Engineer: The target is nucleoid-associated protein EDM53_04745 from Rickettsiales: MNINQIMKQASMLQNKMQEVQQRLDILDVTGTSGGGMVKATVSGKGEIKKISIDKSLVSSGDDIEILEDLIVTALKNAKSNADALVQEEMQTLGIPLEMMKLPI

The starting nanobody, numbered sequentially, is: DVQLVESGGGLVQAGGSLRVSCAASGRTSSIKVMGWFRQAPGKEREFVAAITAKPDATYYADSVKGRFTISRDSAKNTVYLQMNSLKPEDTAVYYCAALRSLSILIWPPPDGYDYWGQGTQVTVSS

Analyst: Every structure and binding effect here is computed, not measured.

Engineer: The first trial changes the binder's lysine 54 to tyrosine, threonine 58 to asparagine and serine 103 to aspartate. Lys54 has no steady contact, Thr58 pairs backbones with target Asp28, and Ser103 grazes target Glu89 and Leu93. I can only afford variants that improve binding. Does this qualify?

Analyst: It doesn't; predicted binding drops, and no reliable pose emerges. Target Glu89 might repel Asp103, but the three mutations can't be separated.

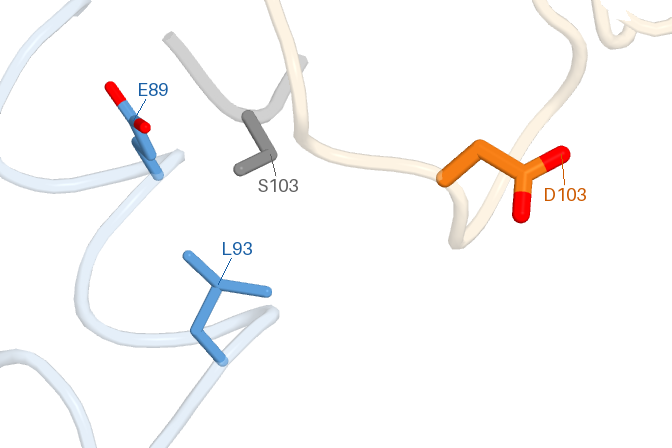
Serine 103 to aspartate, overlaid on the earlier pose near Glu89 and Leu93, with the old side chain gray, the new orange and the target blue. These views use one predicted model apiece and draw its polar contacts as dashes; the text counts only contacts that most of the models share.

Engineer: Take threonine 52 to glutamate, lysine 54 to methionine and leucine 105 to tyrosine. Thr52 brushes target Leu85, and Leu105, in CDR3, rests on target Lys16 and Val20. Weaker or stronger than the template, our best design so far?

Analyst: Weaker, the predictions suggest, with the pose uncertain. Charge beside a target leucine or extra bulk against the helix could be responsible.

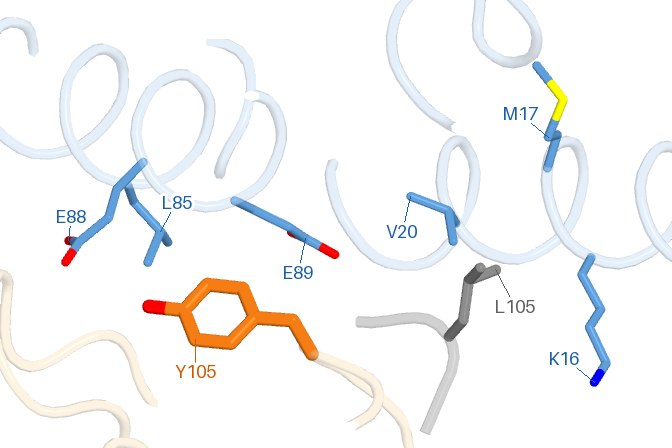
Leucine 105 to tyrosine, overlaid on the earlier pose near Lys16 and Val20.

Engineer: How does affinity compare after aspartate 56 to histidine, leucine 102 to glycine and proline 108 to glycine? Asp56 skims target residues 28 to 30, Leu102 packs against target Leu85 and Glu88, and Pro108 grazes target Arg23.

Analyst: Predicted affinity roughly matches the template, which stays. Without a dependable pose, I can't tell whether gains and losses cancel.

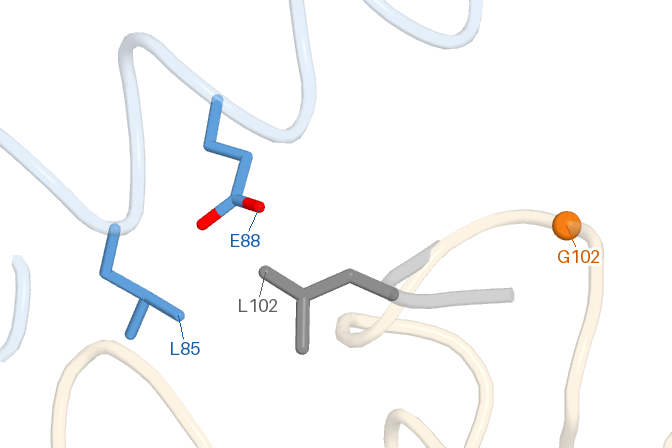
Leucine 102 to glycine, overlaid on the earlier pose beside Leu85 and Glu88.

Engineer: Pro55 sits against target Asn81 and Leu85, and Ala57 against target Leu27. With proline 55 to arginine, alanine 57 to glutamate and serine 103 to phenylalanine, is binding tightened or loosened?

Analyst: Loosened, by the look of the prediction, which settles on no pose. Two new charges near target leucines may fit poorly, though Phe103 could also contribute.

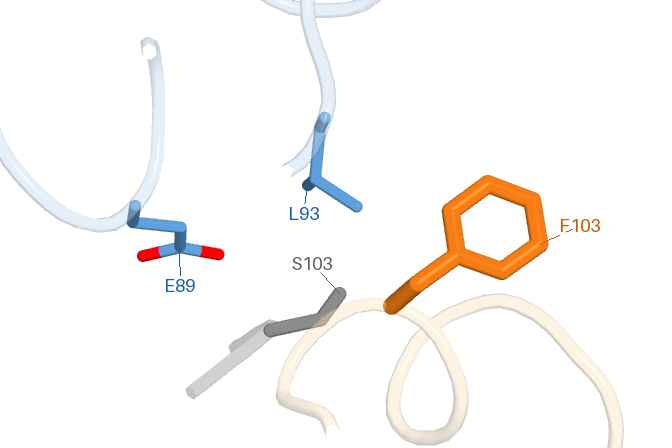
Serine 103 to phenylalanine, overlaid on the earlier pose near Glu89 and Leu93.

Engineer: Ile104 nestles among target Val20, Arg23, Leu24 and Glu89, its backbone hydrogen-bonding to Arg23 and Glu89. Tell me whether isoleucine 104 to glutamate affects binding.

Analyst: It seems to: predicted binding weakens, and the placement is unclear. Burying a carboxylate in this greasy spot between helices probably strips it of water with too little compensation.

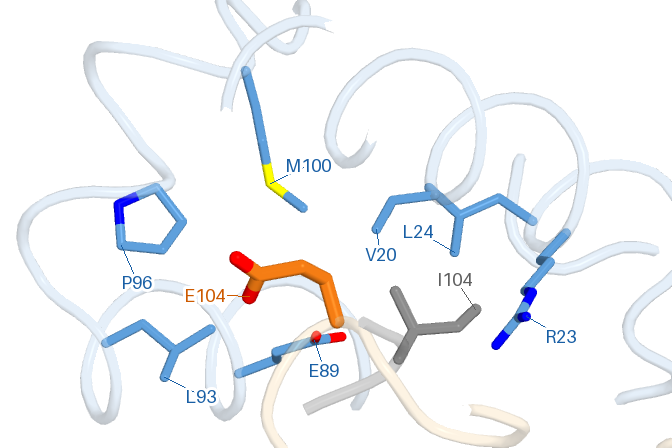
Isoleucine 104 to glutamate, overlaid on the earlier pose among Val20, Arg23, Leu24 and Glu89.

Engineer: Is it correct that isoleucine 104 to threonine, at that same spot, outperforms the template?

Analyst: No, it is predicted to underperform, without a trustworthy pose. Threonine keeps the branching but is smaller and polar, so the site likely needs hydrophobic bulk.

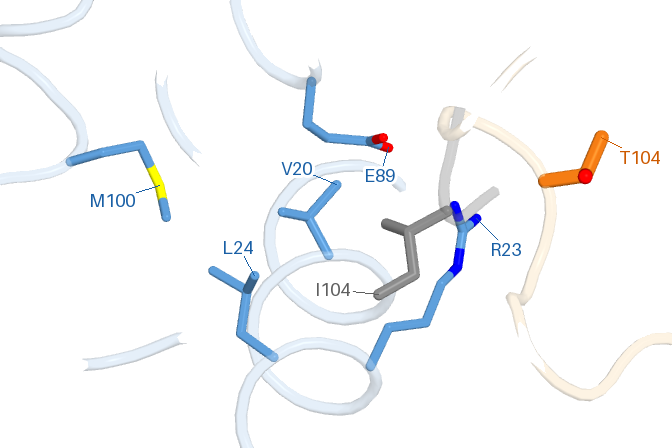
Isoleucine 104 to threonine, with target Val20, Arg23, Leu24 and Glu89.

Engineer: Does alanine 57 to phenylalanine, in CDR2 where the methyl meets target Leu27, earn a place in my budget?

Analyst: It doesn't; computed binding goes down and the pose is unresolved. A ring suits leucine chemically, but the loop as it stands may not accommodate one.

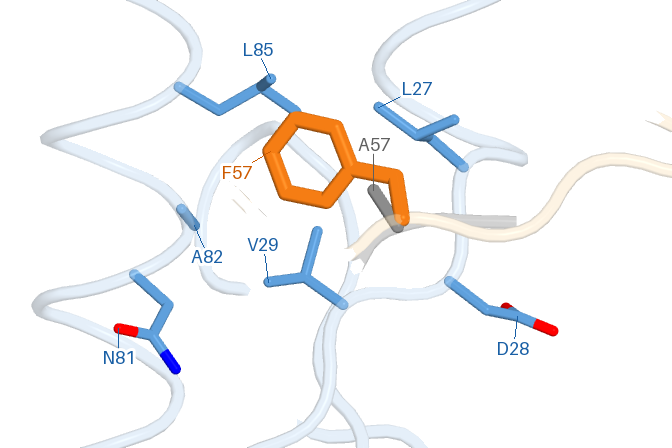
Alanine 57 to phenylalanine, overlaid on the earlier pose near Leu27, Val29 and Leu85.

Engineer: Consider alanine 57 to leucine, serine 103 to glycine and proline 108 to leucine. The old residues meet target Leu27, Glu89 and Arg23 respectively, the last two only lightly. Weaker or stronger?

Analyst: Most likely weaker, as modelled, with no firm placement. Adding glycine and removing proline could make CDR3 floppier, but no mutation is isolated.

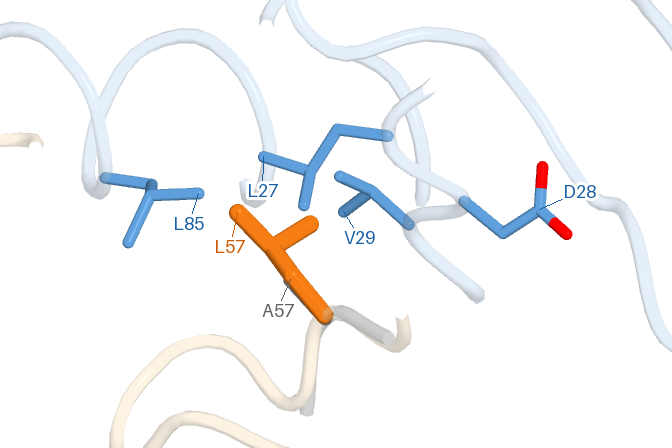
Alanine 57 to leucine, overlaid on the earlier pose near Leu27, Val29 and Leu85.

Engineer: How do alanine 57 to serine, threonine 58 to alanine and leucine 102 to glutamine together compare with the template? Those positions meet target Leu27, Asp28 and Leu85 respectively.

Analyst: The variant falls short in the predictions, its pose doubtful. Two nonpolar contacts turn polar, and alanine favors a strand less than threonine; any of these might matter.

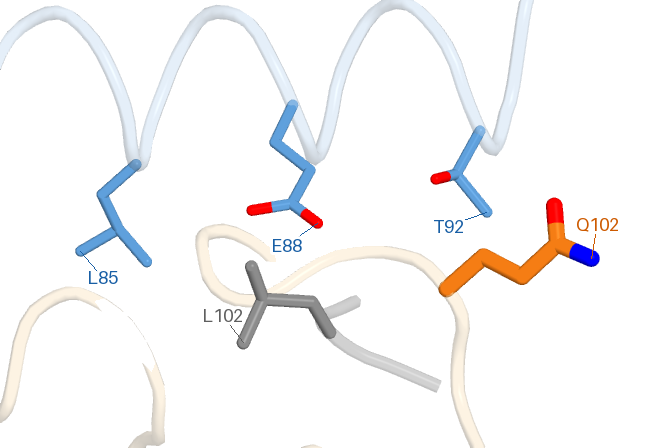
Leucine 102 to glutamine, overlaid on the earlier pose near Leu85, Glu88 and Thr92.

Engineer: Asp56 lies lightly along the target strand at Asp28, Val29 and Thr30. Does aspartate 56 to valine tighten or loosen binding?

Analyst: It is predicted to tighten it, and becomes the template. Val56 only brushes target Val29 and Thr30, so packing explains little. Valine favors strand geometry and removes a negative charge near target Asp28, which may be the benefit.

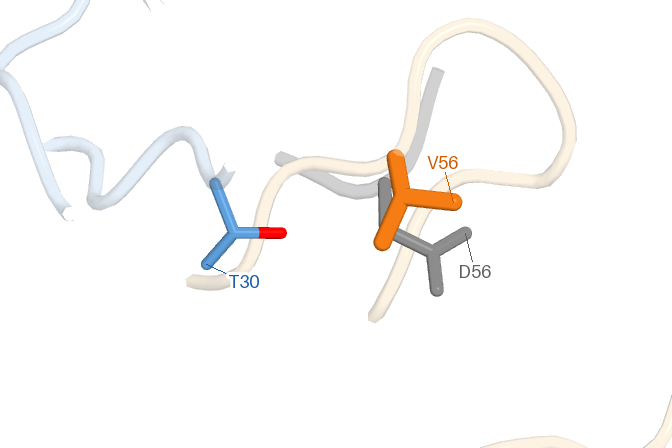
Aspartate 56 to valine, beside target Thr30.

Engineer: Ala57 now leans on target Val29. Tell me whether alanine 57 to tyrosine affects binding.

Analyst: It seems to: predicted binding weakens sharply, with no credible pose. As with phenylalanine, this loop may struggle to seat a ring.

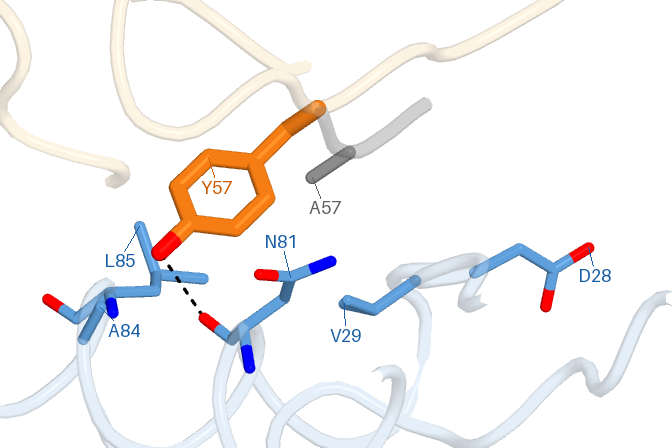
Alanine 57 to tyrosine, near target Val29, Asn81 and Leu85.

Engineer: Thr52 has no consistent target contact in this template. Is it correct that threonine 52 to aspartate does better?

Analyst: No, it does worse in the predictions, and the pose is unsettled. The earlier variant with glutamate here also lost, so negative charge may be unwelcome, though contacts don't show why.

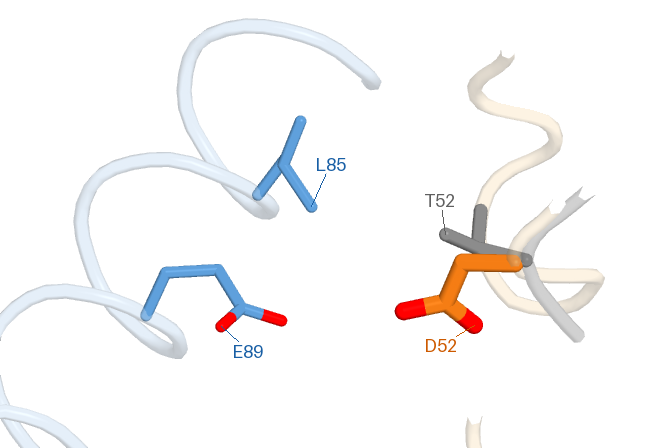
Threonine 52 to aspartate, with target Leu85 and Glu89.

Engineer: Do threonine 58 to isoleucine, tyrosine 59 to tryptophan and leucine 102 to tyrosine together merit my budget? Thr58 pairs with target Asp28, Tyr59 covers target Ile26, and Leu102 meets target Leu85 and Glu88.

Analyst: They don't; expected binding falls, with no convincing pose. All three side chains grow, so crowding is plausible, but I can't say where.

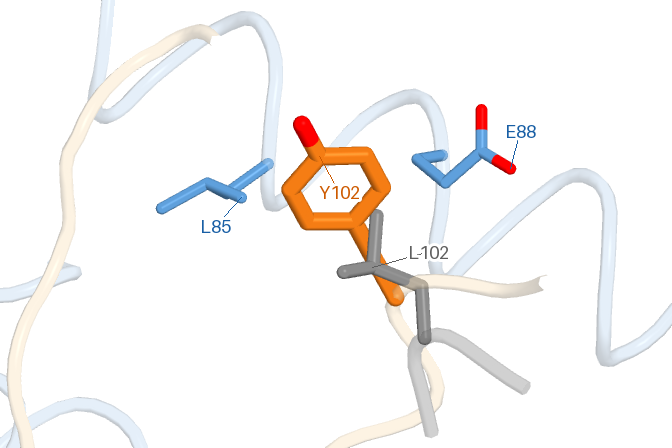
Leucine 102 to tyrosine, beside target Leu85 and Glu88.

Engineer: Pro108 makes only glancing contact with target Arg23. Would proline 108 to aspartate bind weaker or stronger?

Analyst: Stronger, the predictions say, so it joins the template. Asp108 forms a salt bridge with that arginine, the likely source of the gain. Binder Tyr59 also settles against Arg23, while Pro55 loses contact with target Ala84 and Leu85.

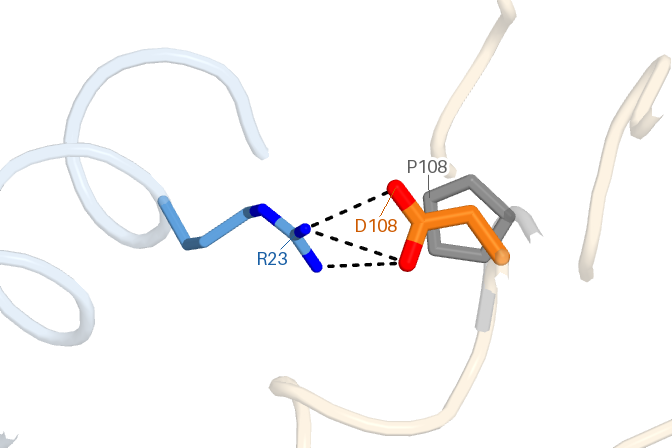
Proline 108 to aspartate, beside target Arg23.

Engineer: Ile104 now contacts target Leu27 and Leu85 as well as Val20, Arg23, Leu24 and Glu89. How does isoleucine 104 to lysine compare in affinity?

Analyst: It is predicted to fall far short, with no reliable pose. Either charge has now lost here despite oppositely charged target residues nearby, which suggests the hydrophobic fit matters most.

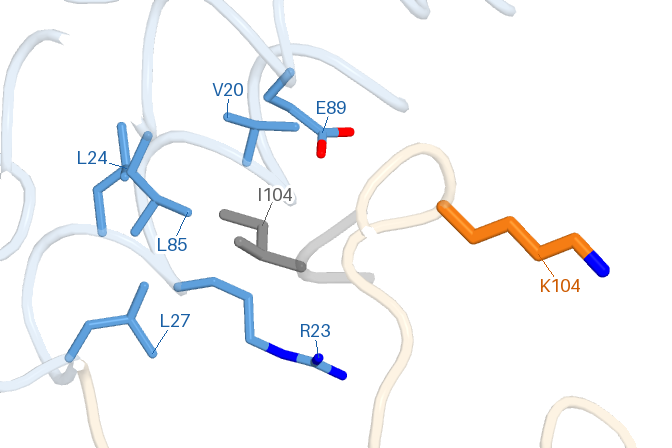
Isoleucine 104 to lysine, overlaid on the earlier pose among Val20, Arg23, Leu24, Leu27, Leu85 and Glu89.

Engineer: Thr52 still has no steady partner on the target. With threonine 52 to serine, is binding tightened or loosened?

Analyst: Tightened, as computed, and the template takes it. Ser52 has no steady partner either, but Pro55 regains target Leu85 while Ile104 loses target Val20. The effect looks indirect; a small neutral residue may let CDR2 settle differently.

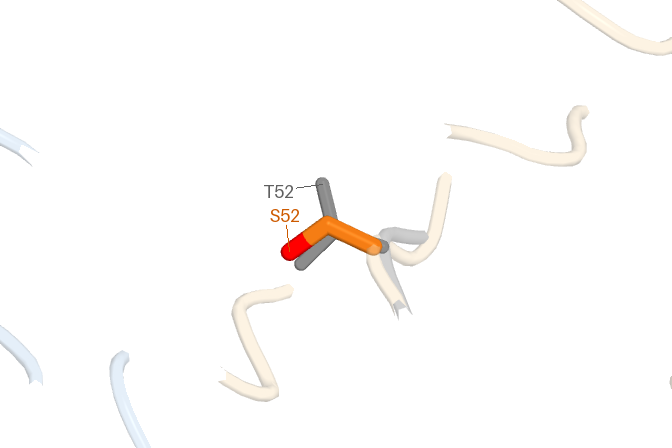
Threonine 52 to serine, with no target residue close enough to draw.

Engineer: On this template, with Ala57 still against target Val29, tell me whether alanine 57 to tyrosine affects binding.

Analyst: It seems to: predicted binding weakens. Tyr57 packs against target Leu27, Val29, Asn81 and Leu85 and hydrogen-bonds to Asn81's backbone. However, Pro55 loses target Leu85 and Tyr59 loses target Arg23, so the ring may gain its contacts at its neighbors' expense.

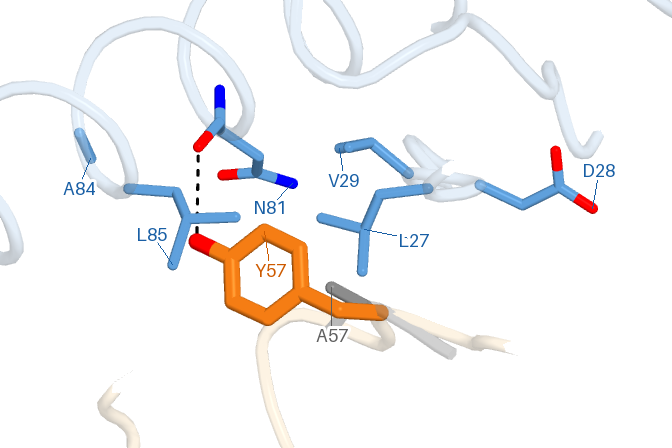
Alanine 57 to tyrosine, among target Leu27, Val29, Asn81 and Leu85.

Engineer: Combine proline 55 to glycine, alanine 57 to tyrosine and serine 103 to histidine. Pro55 rests on target Asn81 and Leu85, Ala57 on target Val29, and Ser103 hydrogen-bonds to target Glu89. Is it correct that this outperforms the template?

Analyst: Yes, it is predicted to, and all three carry forward. Tyr57 makes the same contacts as before, while Gly55 merely grazes target Thr30. His103 keeps the hydrogen bond and adds packing against target Thr92. Val56 trades packing on target Thr30 for Asn81, and Leu102 loses target Glu88.

Since tyrosine alone lost, Gly55, His103 or both must make the difference. Pro55 and Tyr57 reach for the same Asn81 and Leu85, so removing proline plausibly makes room, but that isn't isolated.

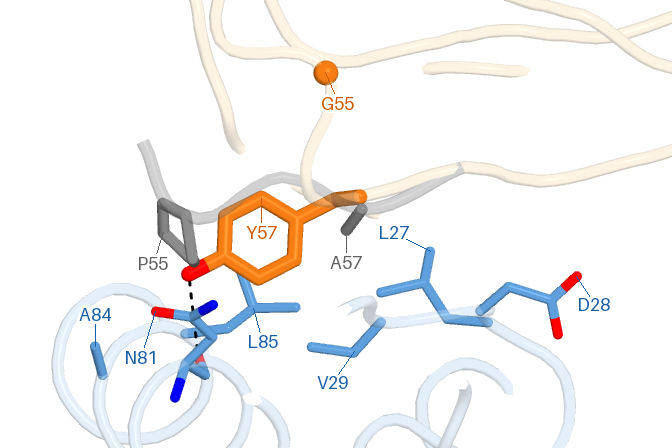
Alanine 57 to tyrosine and proline 55 to glycine, near target Leu27, Val29, Asn81 and Leu85.

Engineer: Leu102 now rests only on target Leu85. Does leucine 102 to arginine qualify for my budget?

Analyst: It doesn't; predicted binding is about flat, so leucine stays. Arg102 forms a salt bridge with target Glu88 but gives up the Leu85 packing, perhaps an even trade.

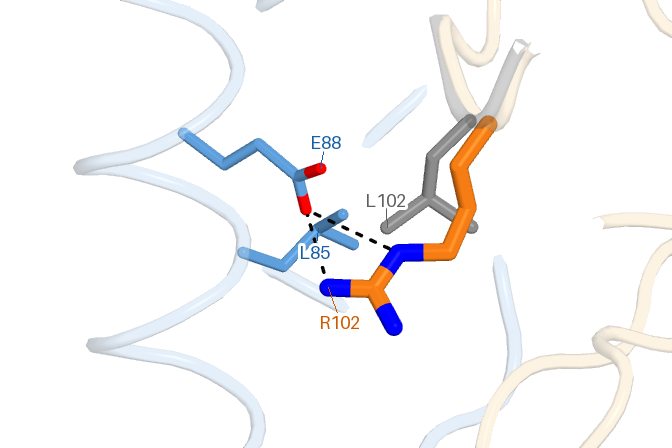
Leucine 102 to arginine, beside target Leu85 and Glu88.

Engineer: Which design is best overall?

Analyst: The one carrying Ser52, Gly55, Val56, Tyr57, His103 and Asp108. It has a confidently modelled interface and is predicted to bind far better than the start: DVQLVESGGGLVQAGGSLRVSCAASGRTSSIKVMGWFRQAPGKEREFVAAISAKGVYTYYADSVKGRFTISRDSAKNTVYLQMNSLKPEDTAVYYCAALRSLHILIWDPPDGYDYWGQGTQVTVSS

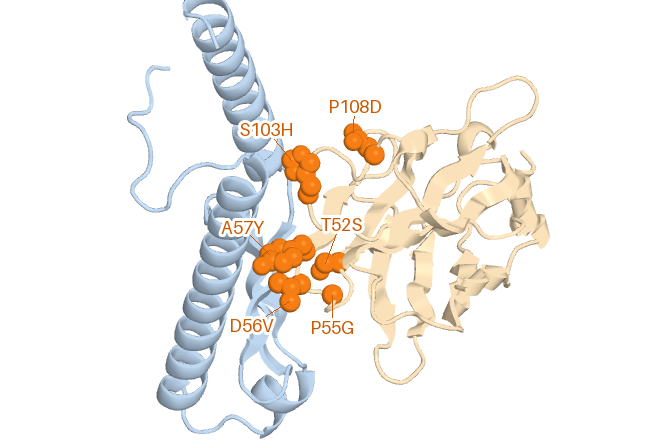
The final complex, with the target pale blue, the binder pale orange and the changed side chains as orange spheres.

Engineer: What does this target want from a binder?

Analyst: The predictions favor a hydrophobic anchor, Ile104, against target Leu24, Leu27 and Leu85, with backbone hydrogen bonds to Arg23 and Glu89. Binder Leu102, Leu105 and Trp107 add nonpolar packing around it. Aspartate suits 108, opposite target Arg23, and His103 can hydrogen-bond to target Glu89 while covering Thr92.

In CDR2, they favor Val56 and Thr58 pairing backbones with target Thr30 and Asp28, and Tyr59 against target Arg23 and Ile26. Position 52 does best small and neutral. Tyr57 bridges the target's strand and helix, but pays off only in the company of Gly55 and His103.

They disfavor charged or polar residues at 104, acids at 52, and a ring at 57 on its own. A new salt bridge that costs existing packing, as at 102, may bring no predicted gain.